The target is a bacterial HicA family toxin from a type II toxin-antitoxin system: MARRFSRKSKDLLKALRRLGYTLHRGRGDHTKVLFIAPCADGSDFKFSFPVDRGEIPEGTFRAMLNQAGGLNEEQLLGALEGTFTETDYRALIASRTRTELLRLTMGRRFRS

The starting binder is a nanobody, numbered sequentially along its chain: EVQLVESGGGLVQAGGSLRLSCVASGITSGMEMLAWYRQPPGNERDWVATIYSTVSKLADSVKGRFTVSRDNAKNTLYLQMNSLEPEDTATYYCWDKTLDIWGQGTLVTVSS

This is the structural model for those sequences.
Amino acid sequence: MARRFSRKSKDLLKALRRLGYTLHRGRGDHTKVLFIAPCADGSDFKFSFPVDRGEIPEGTFRAMLNQAGGLNEEQLLGALEGTFTETDYRALIASRTRTELLRLTMGRRFRS
Amino acid sequence: EVQLVESGGGLVQAGGSLRLSCVASGITSGMEMLAWYRQPPGNERDWVATIYSTVSKLADSVKGRFTVSRDNAKNTLYLQMNSLEPEDTATYYCWDKTLDIWGQGTLVTVSS
Repeated sequence: MARRFSRKSKDLLKALRRLGYTLHRGRGDHTKVLFIAPCADGSDFKFSFPVDRGEIPEGTFRAMLNQAGGLNEEQLLGALEGTFTETDYRALIASRTRTELLRLTMGRRFRS
Repeated sequence: EVQLVESGGGLVQAGGSLRLSCVASGITSGMEMLAWYRQPPGNERDWVATIYSTVSKLADSVKGRFTVSRDNAKNTLYLQMNSLEPEDTATYYCWDKTLDIWGQGTLVTVSS
């Protein structure tokens, strides 16, 4: 049976920090996360989204995985366990084109 | 100081193959992201392929025909070009993202 990642904001923020995200105070009770890494052509791509305090609804959680460049739950668990590192995450981003990352992070469907 | 030197370009008939090399001269402490670009005559420089860590990515226009690899012991980046087409005619450059340096280029001409 596949393991599930806890949808608690503090666990997600811990995993993202281990992947190299920086955390910034947003308005109200939410945290804004930020990560920058080169994609396939060497140009920098910016990953940023808000994370509200508490339990994250399933749909919002799925959107956050995409906004982080197409992460899955196993990779987030690996980040907490030390088996999926910031270097691994940067390699994942470097294996994707800017167009592929835009498709994942903007929530829009692109024709391939 | 570090310099990148491409070699292996030349004149080849359509359908043929060439292997380009890019050798880093001087002392390097690891080249993390290396890429091939090409500039067709009268056109802008286009991204072709990247290697970062253990992953690589090829532009769609060359996928299945080109492969990219490197030999870290020799500080050498390779581009194997198969099934060459006249549209592959260009000056090919290697690029080190970390150092932001380019080689001088090697000309590949593919005749019909």

The site has two parts. One is the target's P38 to D44 segment, where strand residues flank a loop at A40 and D41. The other is a helical face bearing T87, D88, R90, A91, A94 and S95. The nanobody's framework residues Y37 and W47 hydrogen-bond to the loop's backbone, while CDR2 reaches the helix. All structures and outcomes here come from computation, with no affinity measured.

Q: The first candidate is Y52N/S53T. In the binder's CDR2, Y52 lies against the target's R90, A91 and A94, and S53 grazes A91. What happens?

A: Predicted binding is greatly reduced, and the candidate cannot be placed reliably. Small, polar asparagine probably cannot cover the helix as a ring does, though S53T may contribute.

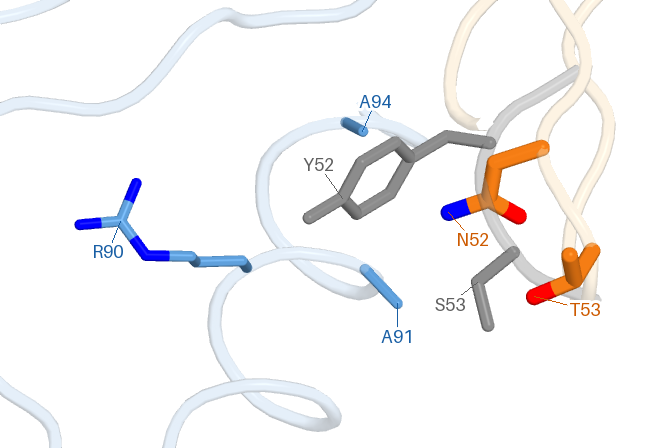
Y52N/S53T overlaid on the earlier pose near target R90, A91 and A94, with old side chains gray, new ones orange and target residues blue. Each close-up shows one of several predicted models, with close polar atoms joined by dashes; only those that persist from model to model count as bonds in the text.

Q: Binder V55, in CDR2, rests on the target's A91 and S95, and W95, in CDR3, covers target G42. How does V55I/W95S fare?

A: The predicted loss is large, with no dependable pose. Glycine leaves its backbone open to a flat ring, and serine presumably forfeits that cover. The effect of isoleucine cannot be separated out.

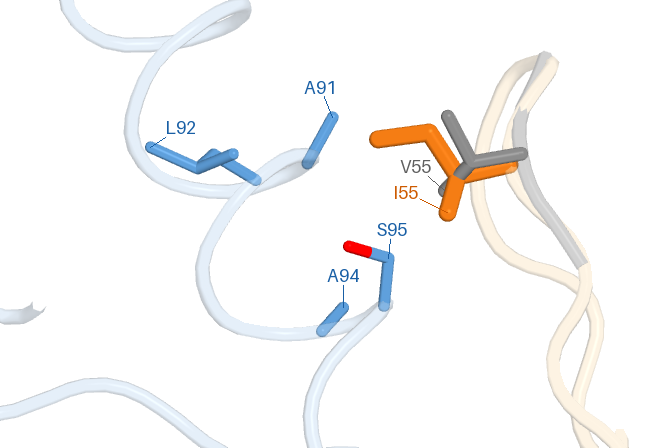
V55I overlaid on the earlier pose near target A91 and S95.

Q: Binder M33, in CDR1, touches the target's P38 and A94, while S53 only brushes A91. What does M33F/S53A do?

A: Predicted binding is improved, and both substitutions carry forward. F33 keeps methionine's contacts and adds A40 and G42, while A53 still just brushes A91. A rigid ring plausibly suits these small nonpolar residues, although neither substitution is tried alone.

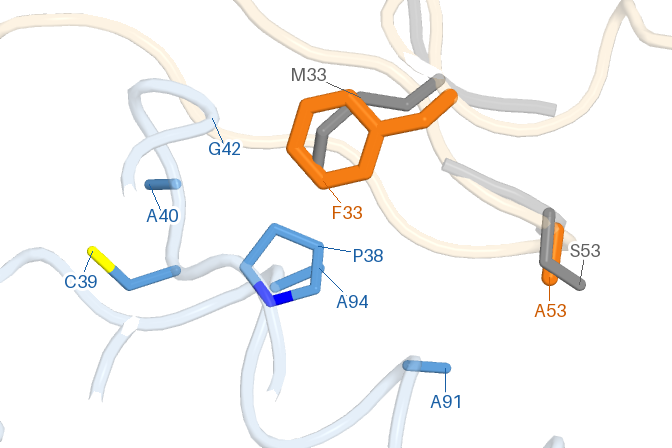
M33F/S53A with target P38, A40, G42, A91 and A94.

Q: Binder Y52 meets the target's R90, A91 and A94, and T98, in CDR3, has no lasting contact. What follows from Y52F/T98K?

A: A predicted gain makes this the best design so far. F52 meets the same residues, and K98 also makes no steady contact. Shedding a hydroxyl may suit the alanine-rich face, but the contacts do not explain the gain.

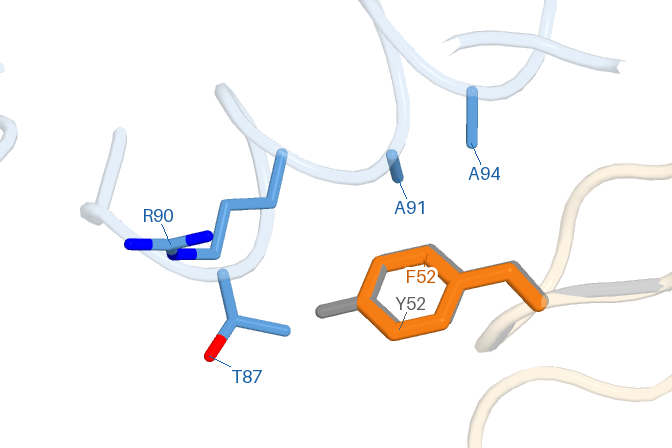
Y52F with target R90, A91 and A94.

Q: In the best design so far, F33 lies on the target's P38 and G42, and V55 on A91 and S95. What about F33Y/V55Q?

A: Predicted binding is sharply reduced, and the binding mode becomes uncertain. Both substitutions put polar groups on nonpolar side chains' contact sites, where shedding water may be costly.

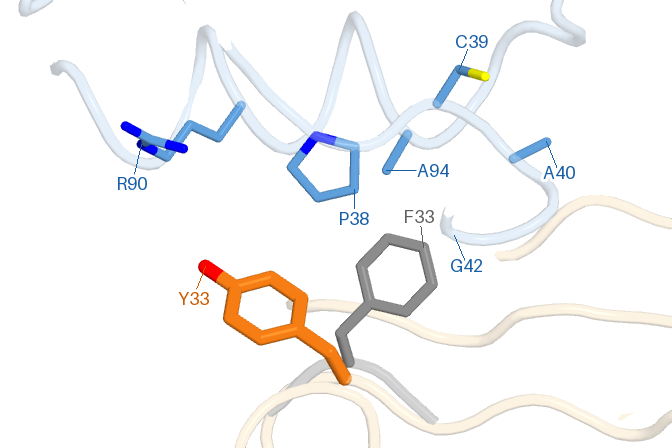
F33Y overlaid on the earlier pose near target P38 and G42.

Q: Binder F52 covers the target's R90, A91 and A94. K97, in CDR3, touches P38 and G42, hydrogen-bonds to the G42 backbone and forms a salt bridge with D44. How does F52W/K97L compare?

A: It brings a large predicted loss and no trustworthy pose. Leucine's side chain can supply neither of lysine's polar interactions, and tryptophan may crowd the helix.

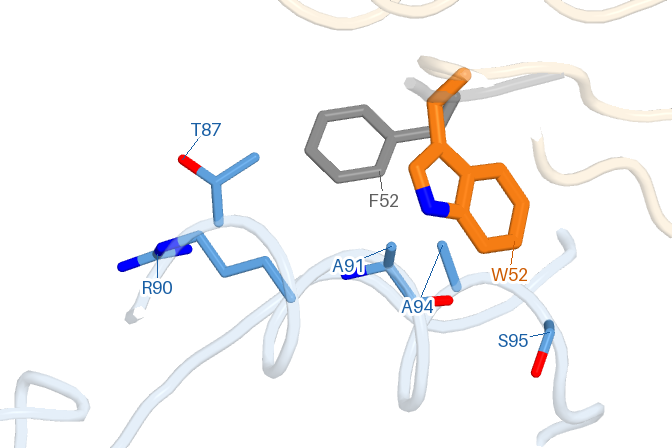
F52W overlaid on the earlier pose near target R90, A91 and A94.

Q: Binder T50, in CDR2, hydrogen-bonds to the backbone of target A40, and K97 engages G42 and D44. What is the result of T50F/K97R?

A: Predicted binding is much reduced, with no reliable placement. Phenylalanine replaces a hydroxyl with bulk beside the loop. Arginine keeps the charge but changes its shape, so either could be responsible.

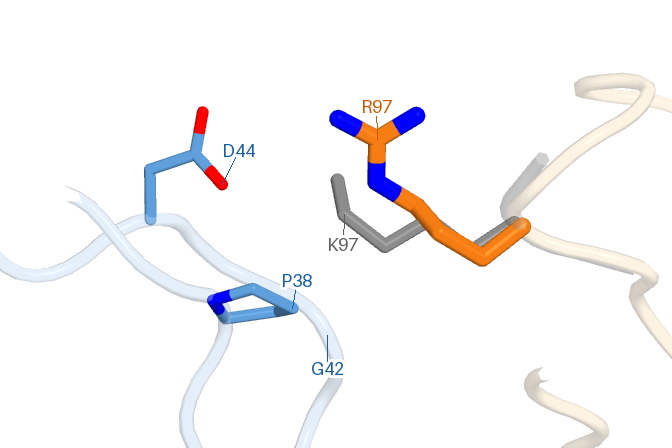
K97R overlaid on the earlier pose near target P38, G42 and D44.

Q: Binder F33 touches the target's P38 and G42, and W95 also lies on G42. Where does F33L/W95H land?

A: The predicted loss is large, and no convincing complex emerges. Both side chains shrink around the same glycine, probably leaving it poorly covered.

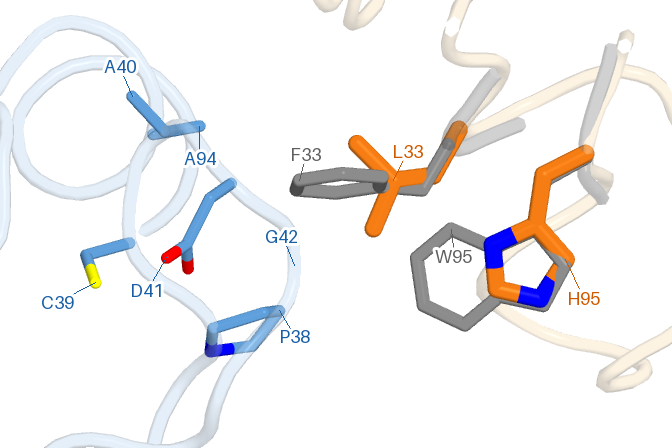
F33L/W95H overlaid on the earlier pose near target P38, A40 and G42.

Q: Binder F33 sits on the target's P38 and G42, and F52 on R90, A91 and A94. What happens when F33Y/F52Y gives each a hydroxyl?

A: Predicted binding is greatly reduced. Yet Y33 keeps its contacts, reaches A94 and hydrogen-bonds to the backbone of C39, A40 and G42, while Y52 keeps the same neighbours. The contacts do not account for the loss. Perhaps the new bonds fail to repay the cost of burying hydroxyls.

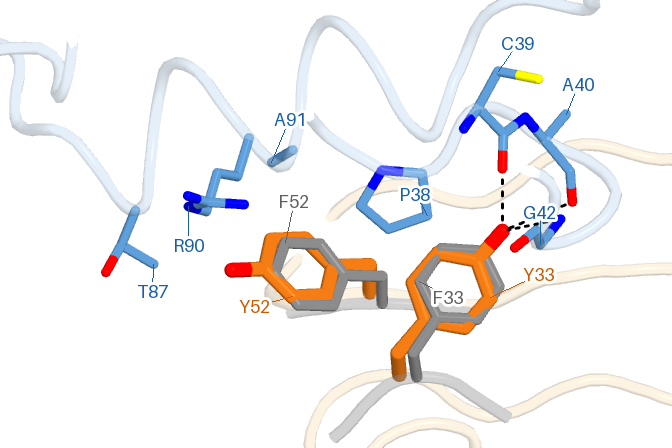
F33Y/F52Y with target P38, C39, A40, G42, R90 and A91.

Q: Binder F33 contacts the target's P38 and G42, while A53 skims T87 and A91. How does F33L/A53E do?

A: It gives a large predicted loss. L33 still touches P38 and G42, and E53 settles against T87. Leucine may fill the space less well, or glutamate may be unwelcome near the target's acidic D88.

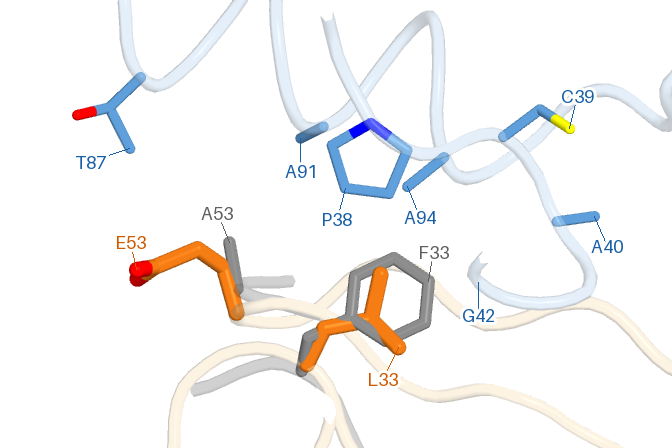
F33L/A53E with target P38, G42, T87 and A91.

Q: Binder F52 spans the target's R90, A91 and A94, and W95 covers G42. What comes of F52T/W95F?

A: Predicted binding is heavily reduced. The nanobody shifts, T52 only grazes A94, and F95 has no persistent contact. Smaller side chains seem to loosen the hold on both parts of the site.

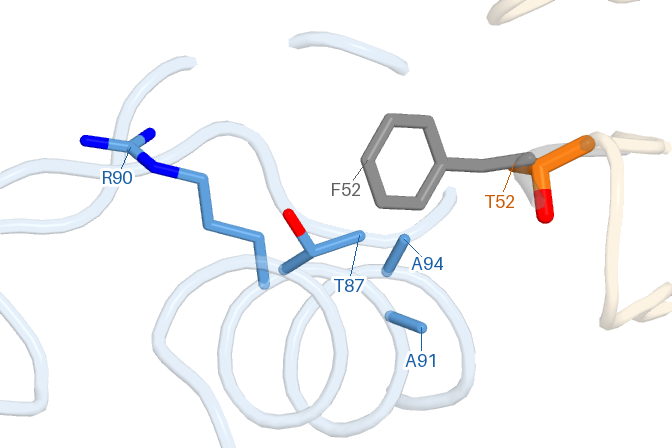
F52T with target R90, A91 and A94.

Q: Binder F33 and K97 both touch the target's P38 and G42, and K97 pairs with D44. What does F33Y/K97E bring?

A: The predicted loss is large, and the pose is unresolved. Glutamate would face D44 with a like charge, probably turning attraction into repulsion. Y33 may add to the cost.

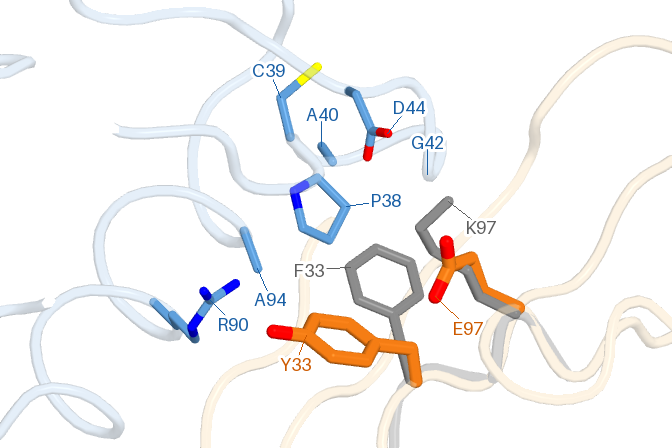
F33Y/K97E overlaid on the earlier pose near target P38, G42 and D44.

Q: Binder T50 bonds to the target's A40 backbone, and K97 to the G42 backbone and D44. How does T50N/K97T fare?

A: Predicted binding is sharply reduced, without a credible pose. Both replacements are polar, but threonine lacks lysine's reach and charge, and asparagine may misplace the bond to A40.

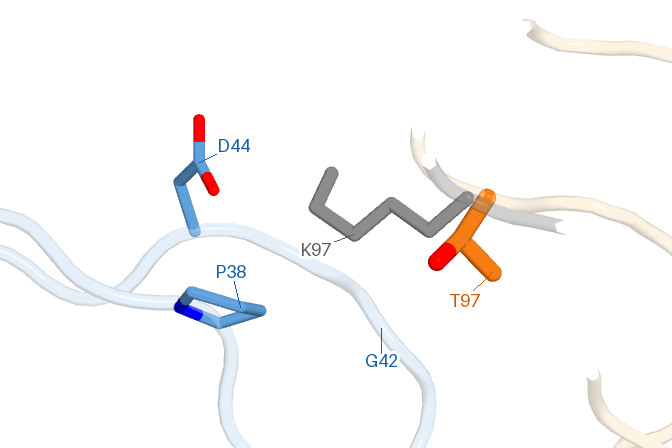
K97T overlaid on the earlier pose near target P38, G42 and D44.

Q: Binder T50 hydrogen-bonds to the target's A40, and F52 rests against R90, A91 and A94. What about T50S/F52M?

A: There is a predicted loss, though a more moderate one. S50 keeps the hydrogen bond, M52 keeps the helix contacts, and F33 now also touches C39. The contacts leave the loss unexplained, but flexible methionine, or serine without threonine's methyl, may fit less snugly.

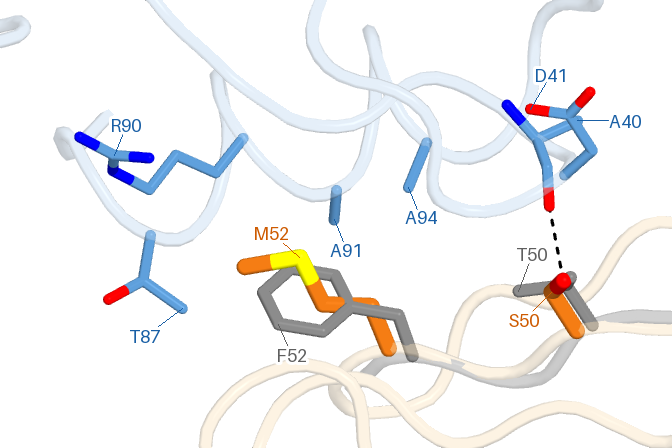
T50S/F52M with target A40, R90, A91 and A94.

Q: In CDR2, binder T54 has no steady contact, while K57 touches the target's A40 and S95 and forms a salt bridge with E100. What does T54H/K57P do?

A: Predicted binding is improved, and both substitutions are kept. P57 retains A40 and S95 but loses the salt bridge, and H54 lightly touches D88 and A91. Proline may stiffen CDR2, or histidine may add a useful edge contact. Either way, the bridge to E100 appears dispensable.

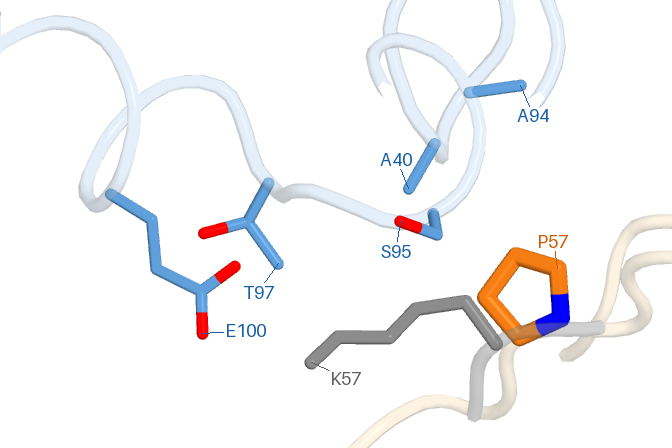
K57P with target A40, S95 and E100.

Q: In this new best design so far, F33 meets the target's P38 and G42, and V55 meets A91 and S95. How does F33Y/V55W compare?

A: It suffers a large predicted loss and cannot be positioned with confidence. Tryptophan may be too bulky where valine sits close to the helix, but Y33 could equally be the cause.

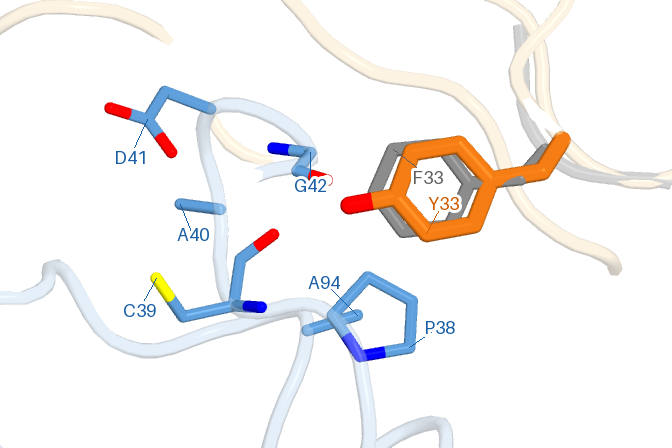
F33Y overlaid on the earlier pose near target P38, A40 and G42.

Q: Binder F33 lies against the target's P38 and G42, and W95 against G42. What follows from F33Y/W95L?

A: Predicted binding is greatly reduced, with no reliable pose. Leucine lacks tryptophan's broad face, and tyrosine again brings a hydroxyl toward the loop. Every candidate with Y33 shows a large predicted loss, though always alongside another substitution.

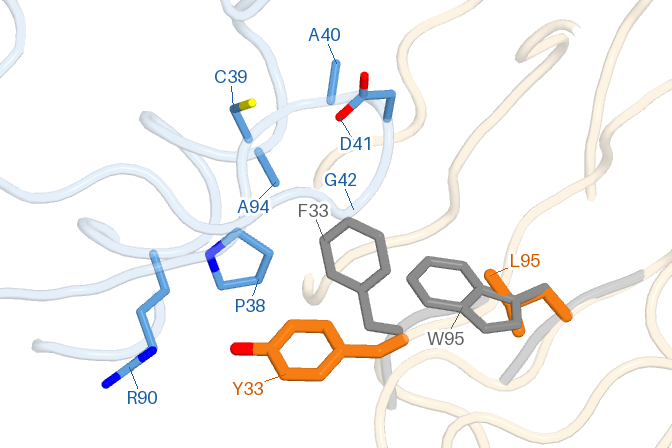
F33Y/W95L overlaid on the earlier pose near target P38, D41 and G42.

The best design overall carries M33F/Y52F/S53A/T54H/K57P/T98K. Its modelled interface is confident, and its predicted binding is greatly improved over the start: EVQLVESGGGLVQAGGSLRLSCVASGITSGMEFLAWYRQPPGNERDWVATIFAHVSPLADSVKGRFTVSRDNAKNTLYLQMNSLEPEDTATYYCWDKKLDIWGQGTLVTVSS

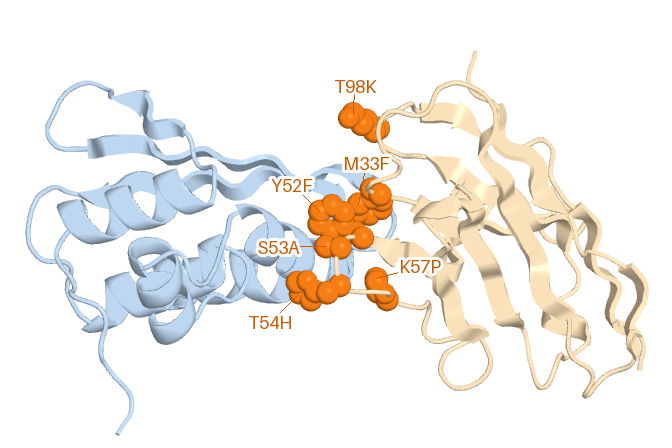
The whole final complex, with the target pale blue, the binder pale orange and side chains that differ from the start as orange spheres.

Along the target's P38 to D44 segment, the predictions favor ring cover combined with backbone hydrogen bonds. On the binder, that means phenylalanine at 33 over P38 and G42, tryptophan at 95 over G42, and a long, positive lysine at 97 reaching G42 and D44. Binder T50 and the unvaried Y37 and W47 bond to the backbone at A40 and D41.

Along the target's helix, they favor nonpolar side chains of fitting size: phenylalanine at binder position 52 against R90, A91 and A94, and compact valine at 55 against A91 and S95. Proline at 57 serves without a salt bridge, and the gains also include A53, H54 and K98, which make little or no contact.

The predictions argue against tyrosine or leucine at binder position 33, smaller residues at 95, replacing K97 or F52, and extra bulk at 50 or 55. Because every candidate changes two residues, these warnings are firmest for the pairs actually tried.